# Shaping a nanobody against a Streptomyces DUF317 protein

The target is a DUF317 domain-containing protein from Streptomyces, possibly just one domain of it. The binder is a 126-residue nanobody.

Target sequence: MPSLDLPTTATAAEIITAALAERDITAEFMDEPLIGAGTNTWLDISSDQTATDVDYSRPYVSLYVYTEQTDDASVDRPIESRFDSWRVVVGDGTGRERLAFTAPAPEVDPVVEYIANWLTAPQN

Starting design: QVQLVESGGGLVQAGGSLRLSCAASGRTVSDLNMGWFRQAQGKEREFVATINPILGITYYTNSVKGRFTISRDDATNTVYLQMNSLKPEDTAIYYCAARESVGPRGLTSPDFYDYWGQGTQVTVSS

Computed backbone of the complex, before any changes:
Amino acid sequence: MPSLDLPTTATAAEIITAALAERDITAEFMDEPLIGAGTNTWLDISSDQTATDVDYSRPYVSLYVYTEQTDDASVDRPIESRFDSWRVVVGDGTGRERLAFTAPAPEVDPVVEYIANWLTAPQN
Amino acid sequence: QVQLVESGGGLVQAGGSLRLSCAASGRTVSDLNMGWFRQAQGKEREFVATINPILGITYYTNSVKGRFTISRDDATNTVYLQMNSLKPEDTAIYYCAARESVGPRGLTSPDFYDYWGQGTQVTVSS
Repeated sequence: MPSLDLPTTATAAEIITAALAERDITAEFMDEPLIGAGTNTWLDISSDQTATDVDYSRPYVSLYVYTEQTDDASVDRPIESRFDSWRVVVGDGTGRERLAFTAPAPEVDPVVEYIANWLTAPQN
Repeated sequence: QVQLVESGGGLVQAGGSLRLSCAASGRTVSDLNMGWFRQAQGKEREFVATINPILGITYYTNSVKGRFTISRDDATNTVYLQMNSLKPEDTAIYYCAARESVGPRGLTSPDFYDYWGQGTQVTVSS
């Protein structure tokens, strides 16, 4: 049986939202039905941390776990494998996105640090 | 500017196979999230399959899973949809589509795809 560092009942979203909250960073849980394919889940983080909803016309982060076993993107499940990875996608507000950062799924702190630095970067 | 041209549609009996091709120009298929959608007469366009260059993975709608395979050939800049064990309910116009976005939002939504082919008819008879 693999040894996990995380509680078996906590979802990826619960774990990283708690870690982000320690840095006063608010994330919004998002889900989207994949027609005939289940539900796609992720977290959105607005560059405007005072906003109540993500505005995709402004910079944002979309954060999720890639799960090798199910070959999908989610945050609504526990991290099942140390081979799963966090994926940090940055949207620039113009409809363009890029994969900006990845880390092994057990490594929550590097992800939180990346997002914190991204939020404090100079406005360019 | 991206142009997509589908081919390989036609009439086939139930249980048969077809391979659809989508030739792309203007951009490399490995740089775009590529997908197949289909539209049956009187119905909305629906998601069939996608291949995501960032994730390196494929997604399929449940009704085609195990029967259809999306793939790409970077040397010919072409995306394929191999359709096996075809059923009459697979009858539709099949569209190749591409999107710039690499994130999780809108993977199966036509509204999030930027480029579209003209479509190719697939008809499956009993």

Every structure and binding outcome here is computed, not measured. Residues are numbered sequentially along each chain, without an antibody numbering scheme.

The starting design lays its CDR3 loop across the target's strands, reaching E32 and L34, the aromatics W42 and Y64, and E97 and R98. In CDR2, the binder's L55 rests on target Y64 and its I57 on target Y66 and D71. Framework residues T61 and N62 meet the target loop at I35 and G36.

Each round changes the parent, meaning the best design so far, which at first is the starting design.

## 1. P104Q

Problem: In CDR3, the binder's P104 sits against target W42, S62 and Y64, and its backbone hydrogen-bonds to N40. Should P104Q be considered a gain-of-binding variant?

Solution: No, it is predicted to lose a great deal of binding. No reliable bound arrangement emerges, so there are no new contacts to inspect. Proline both restricts the backbone and offers a compact ring to aromatic neighbours, and flexible, polar glutamine probably replaces neither function. The parent stays.

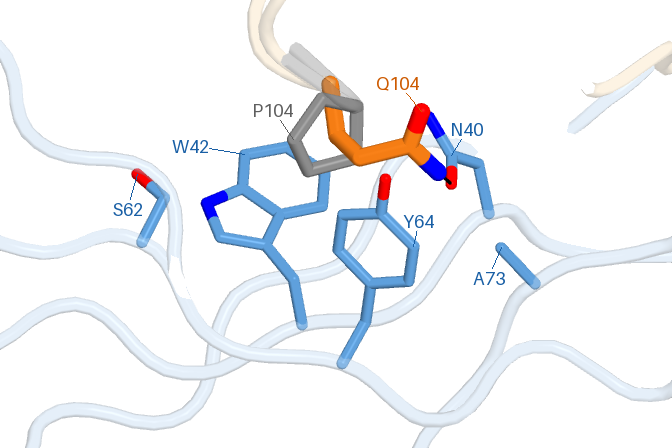
P104Q near target N40, W42, S62 and Y64, with the old side chain gray, the new one orange and target residues blue. These views use one predicted model apiece and draw its polar contacts as dashes; only those that persist from model to model count as bonds in the text.

## 2. R105Q

Problem: Next along CDR3, the binder's R105 lies against target W42 and Y56. Does the R105Q variant lose affinity for the target?

Solution: Yes, predicted affinity falls sharply, and the binder cannot be placed with confidence. Arginine's long side chain ends in a flat, positive group that suits aromatic rings. Glutamine is shorter and neutral, which may explain the loss. The change is dropped.

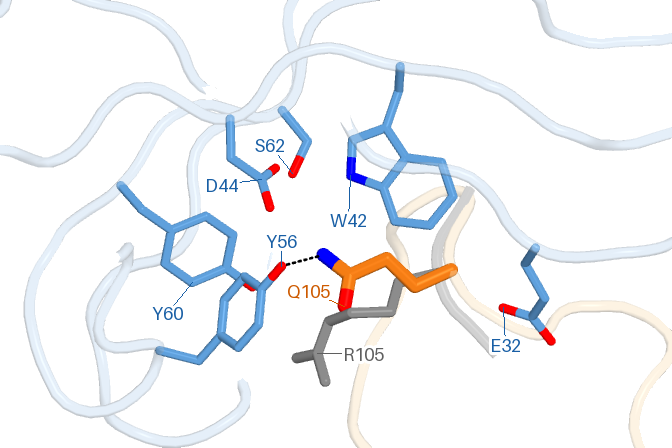
R105Q with target E32, W42, Y56 and Y60.

## 3. V102P+L107K

Problem: In CDR3, the binder's V102 touches target E97 and R98, with a backbone hydrogen bond to E97. Its L107 only grazes E32, L34 and N40. Is V102P+L107K affinity-enhancing, affinity-reducing or affinity-neutral?

Solution: Affinity-enhancing, by prediction. P102 nestles against target V89, E97, R98 and L99, and its backbone now bonds to Y64. K107 lies along target L34, forms a salt bridge with D71 and hydrogen-bonds to that residue's backbone. Elsewhere, binder F47 reaches target I35 and binder N52 touches and hydrogen-bonds to D71, while binder G103 loses its backbone bond to E97.

Proline may brace the loop against a partly hydrophobic patch, while lysine offers a greasy stem to a leucine and a positive tip to an aspartate. The changes arrive together, so neither can claim the credit. Both enter the parent.

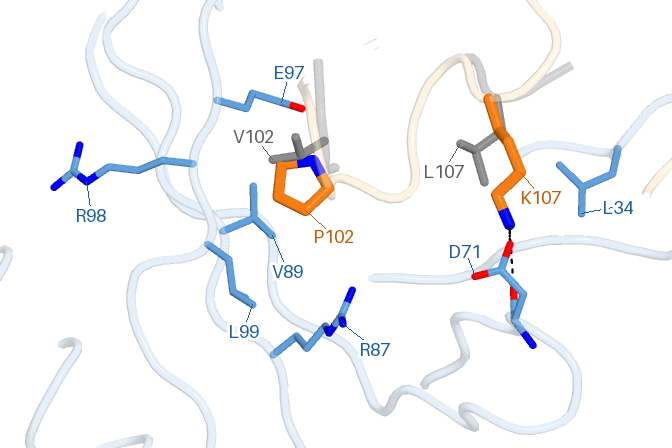
V102P+L107K with target L34, D71, V89, E97, R98 and L99.

## 4. T108Y

Problem: In the new parent, the binder's CDR3 residue T108 just brushes target I35. Would T108Y likely compromise the binder's hold?

Solution: Yes, the modelled hold is weaker. Y108 does settle against target L34 and I35, but CDR2 gives up contacts: binder I57 leaves target D71, and binder Y59 loses both L34 and its bond to the D71 backbone. The rigid ring may fit here only by disturbing its neighbours. T108 stays.

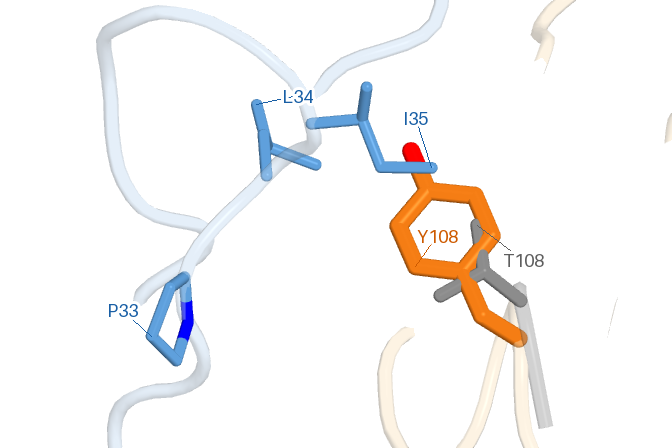
T108Y beside target P33, L34 and I35.

## 5. P104I

Problem: The binder's P104 still meets target W42, S62 and Y64, with its backbone bonded to N40. Is P104I harmful or helpful?

Solution: Very harmful, according to the prediction, which yields no trustworthy complex. Isoleucine is hydrophobic, so greasiness alone seems insufficient here. Proline's shape or backbone constraint probably matters, and the parent keeps it.

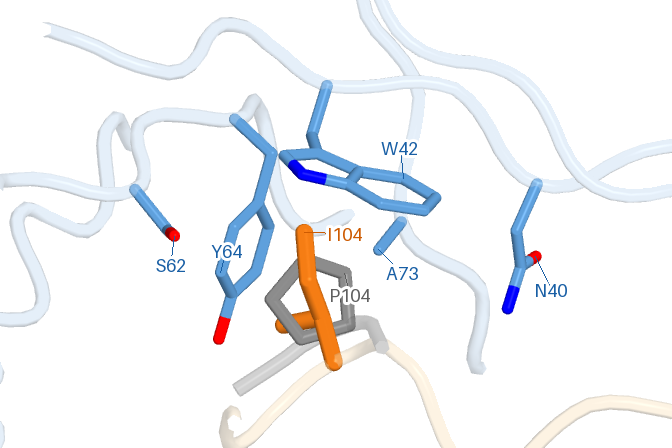
P104I with target N40, W42, S62 and Y64.

## 6. L55Y+R105Q

Problem: The binder's L55, in CDR2, now touches target E68. Its R105 rests on W42 and Y56 and hydrogen-bonds to Y60. If you don't mind my asking, does L55Y+R105Q reduce the binder's hold?

Solution: Yes, the predicted hold is greatly reduced, with no dependable binding position. R105Q did the same alone in the starting design, so it could account for the whole loss. We learn little about L55Y except that it does not rescue the variant. Neither change is kept.

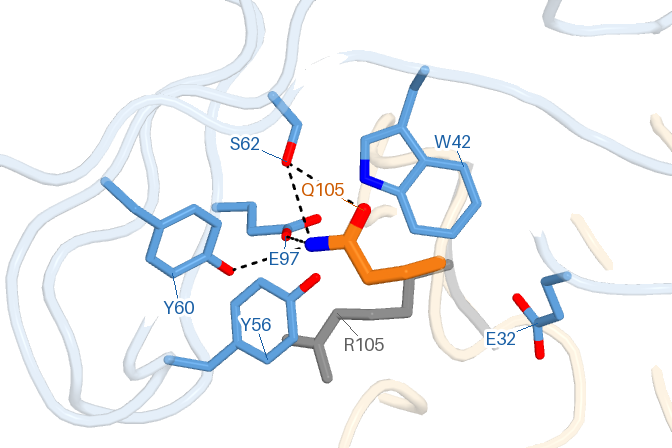
The R105Q change with target W42, Y56, Y60 and E97.

## 7. R105P+T108N

Problem: Binder R105 engages target W42, Y56 and Y60, while binder T108 makes glancing contact with I35. Should R105P+T108N count as a gain-of-binding variant?

Solution: No, computed binding is far worse, and the placement is uncertain. Proline removes arginine's reach and charge and may bend CDR3 awkwardly, while polar asparagine has little to offer an isoleucine. Their effects cannot be separated, and both are discarded.

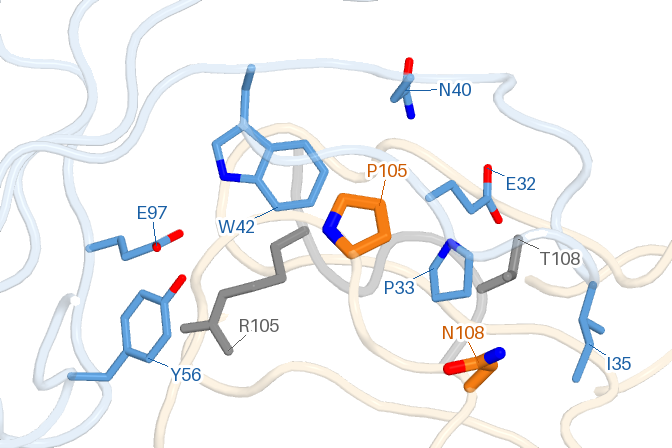
R105P+T108N with target I35, N40, W42 and Y56.

## 8. P104F

Problem: The ring of binder P104 lies among target W42, S62 and Y64, and its backbone bonds to N40. Does the P104F variant lose affinity?

Solution: Yes, it is expected to lose a great deal, and no convincing bound structure appears. Aromatic neighbours do not guarantee a home for another aromatic. Phenylalanine is much larger than proline and also frees the backbone, either of which could spoil the fit. The parent is unchanged.

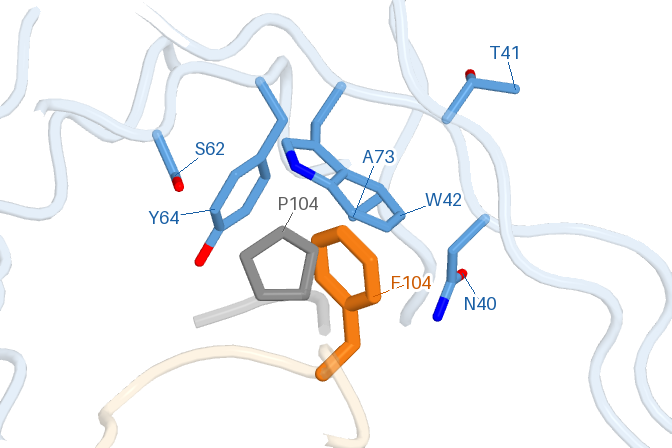
P104F with target N40, W42, S62 and Y64.

## 9. I57N+R105L

Problem: In CDR2, the binder's I57 leans on target T70 and D71, while its R105 meets W42, Y56 and Y60. Does I57N+R105L enhance affinity, reduce it or leave it alone?

Solution: It strongly reduces predicted affinity, leaving no credible docking arrangement. Leucine keeps some of arginine's hydrocarbon character but lacks its length and charged tip. That is a plausible cause, though losing the packing of I57 may contribute. Neither change carries forward.

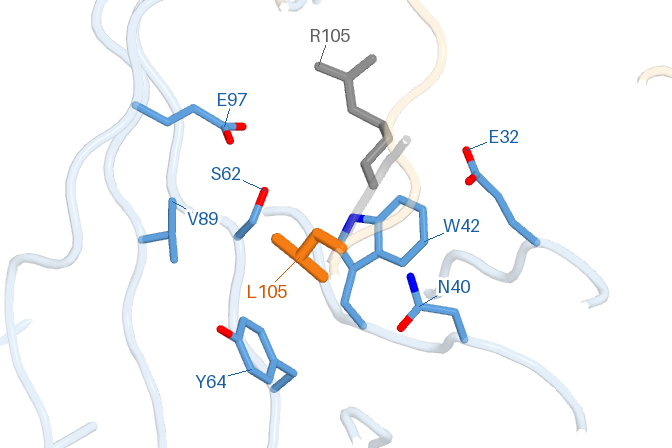
The R105L change with target E32, W42, Y64 and E97.

## 10. P102S+R105F

Problem: Binder P102 touches target V89, E97, R98 and L99 and bonds through its backbone to Y64. Binder R105 contacts W42, Y56 and Y60. Would P102S+R105F likely compromise the hold?

Solution: Yes, severely in the prediction, which cannot settle on a bound position. Serine probably loosens the loop and covers less surface, and phenylalanine supplies a flat group without charge or side-chain hydrogen bonding. Either could be responsible. The parent stays.

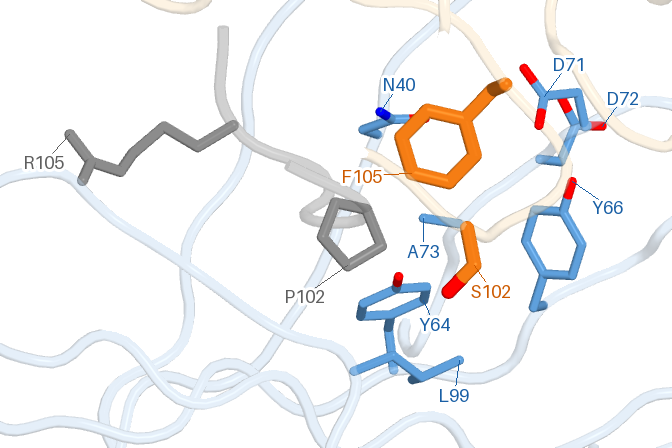
P102S+R105F laid onto the earlier design's pose, with target N40, Y64, Y66, D71 and L99.

## 11. I54P

Problem: The binder's I54, in CDR2, has no consistent contact with the target. Is I54P harmful or helpful?

Solution: Helpful, going by computed binding. P54 rests against target E68, and binder Y59 gains a hydrogen bond to D71. Binder N52 stops packing against D71 but retains its hydrogen bond. Following the binder's existing P53, another proline may steady CDR2 in a shape that suits this stretch of the target. I54P joins V102P and L107K in the parent.

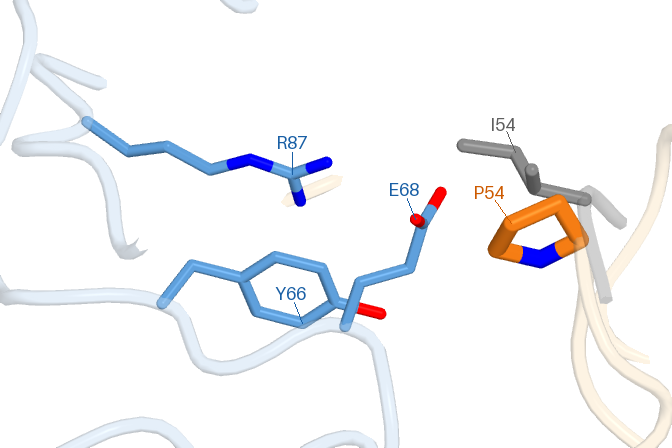
I54P with target Y66, E68 and R87.

## 12. P104V

Problem: Binder P104 retains its backbone bond to target N40 and its seat against W42, S62 and Y64. May I ask whether P104V reduces the hold?

Solution: It does, with a large predicted loss and no reliable complex. Valine is close to proline in size, so excess bulk cannot be the general explanation. Taken with glutamine, isoleucine and phenylalanine, this points to the proline ring itself and the backbone shape it imposes. P104 remains.

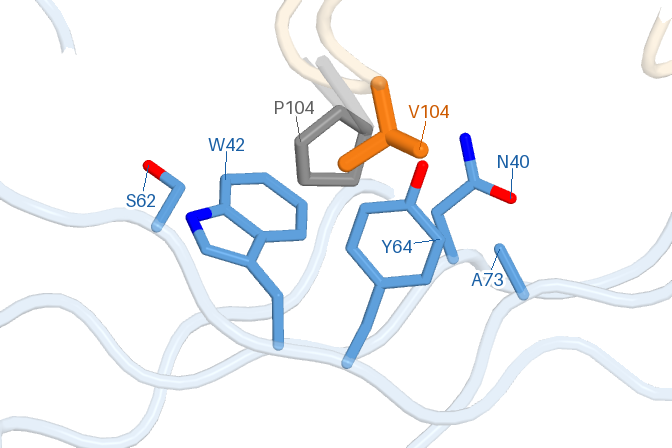
P104V with target N40, W42, S62 and Y64.

## 13. R105S+T108I

Problem: In this parent, binder R105 lies on target W42 and Y56, and binder T108 rests on I35. Is R105S+T108I a gain-of-binding variant?

Solution: No, predicted binding drops steeply, and the binder shifts. S105 only skims target L34 and N40, while I108 meets E32 and L34. In the framework, binder F47 moves from target I35 to L34, and binder Y60 and N62 pick up I35. CDR2 loses the bond from N52 to target D71 and the contact from P54 to E68.

The new contacts apparently cannot make up for those lost. Removing the arginine is the likelier cause given earlier rounds, but T108I is not tested alone. Both changes are dropped.

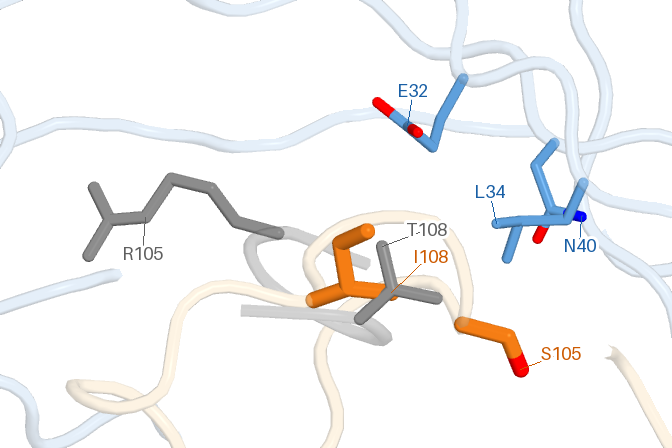
R105S+T108I with target E32, L34 and N40, the old binder laid onto the new pose.

## 14. N52Y

Problem: The binder's N52, in CDR2, hydrogen-bonds to target D71. Does the N52Y variant lose affinity?

Solution: Yes, modelled affinity falls a long way, and no bound arrangement is well supported. Tyrosine can donate a hydrogen bond too, but from the end of a much larger side chain. It probably overshoots or crowds a spot that binder Y59 and K107 also share. N52 is retained.

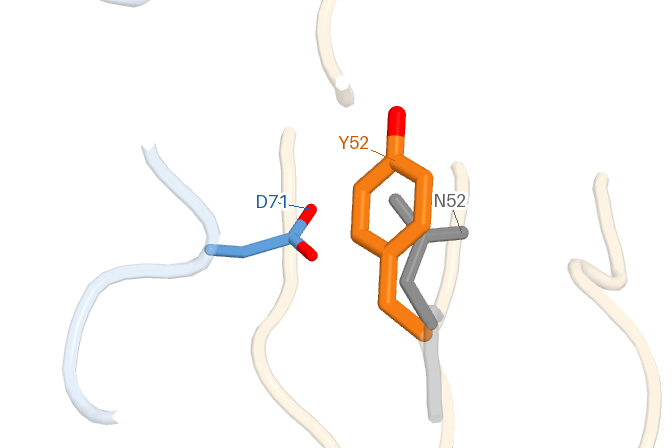
N52Y laid onto the earlier design's pose, with target D71.

## 15. T108M

Problem: The binder's T108 sits against target I35 in the parent. Would you categorise T108M as affinity-enhancing, affinity-reducing or affinity-neutral?

Solution: It is predicted to enhance affinity. M108 covers target L34 and I35, while binder Y59 gives up L34. Tyrosine at 108 reached the same pair in an earlier parent but also cost CDR2 contacts with D71, which survive here. Flexible methionine probably moulds to the hydrophobic patch with less disruption. The change is kept.

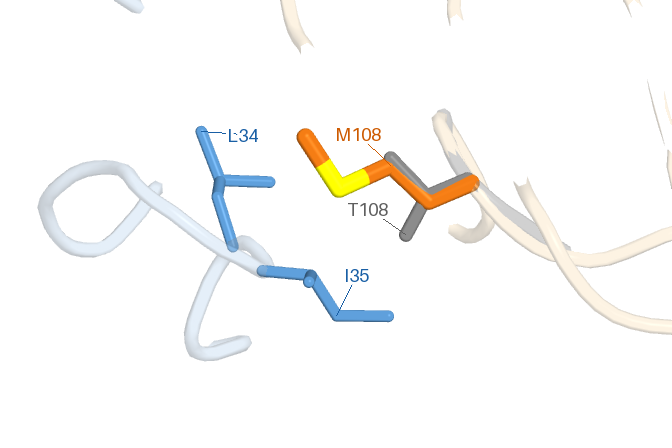
T108M against target L34 and I35.

## What this target wants

The best design carries I54P+V102P+L107K+T108M. It is predicted to bind far better than the start, with a confidently modelled interface.

Final design: QVQLVESGGGLVQAGGSLRLSCAASGRTVSDLNMGWFRQAQGKEREFVATINPPLGITYYTNSVKGRFTISRDDATNTVYLQMNSLKPEDTAIYYCAARESPGPRGKMSPDFYDYWGQGTQVTVSS

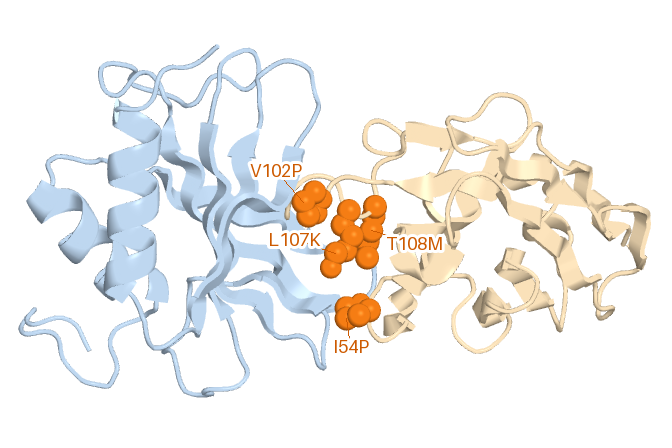
The whole final complex, with the target pale blue, the binder pale orange and side chains that differ from the start as orange spheres.

The predictions favor a CDR3 built around proline at 104, against target W42, S62 and Y64, and arginine at 105, against W42 and Y56. Every variant replacing either fares far worse, although only glutamine is tested alone at 105.

Around that core, they favor proline at 102 for the target's V89 and E97 to L99 patch, together with lysine at 107 to span L34 and reach D71. Position 108 appears to want a flexible hydrophobic side chain for target L34 and I35. In CDR2, the favored arrangement puts proline at 54 beside target E68, with a compact asparagine at 52 and the existing Y59 hydrogen-bonding to D71.

The modelled results argue against replacing the binder's P104 or R105, putting tyrosine at 52 or 108, or buying local packing at the expense of the contacts around target D71.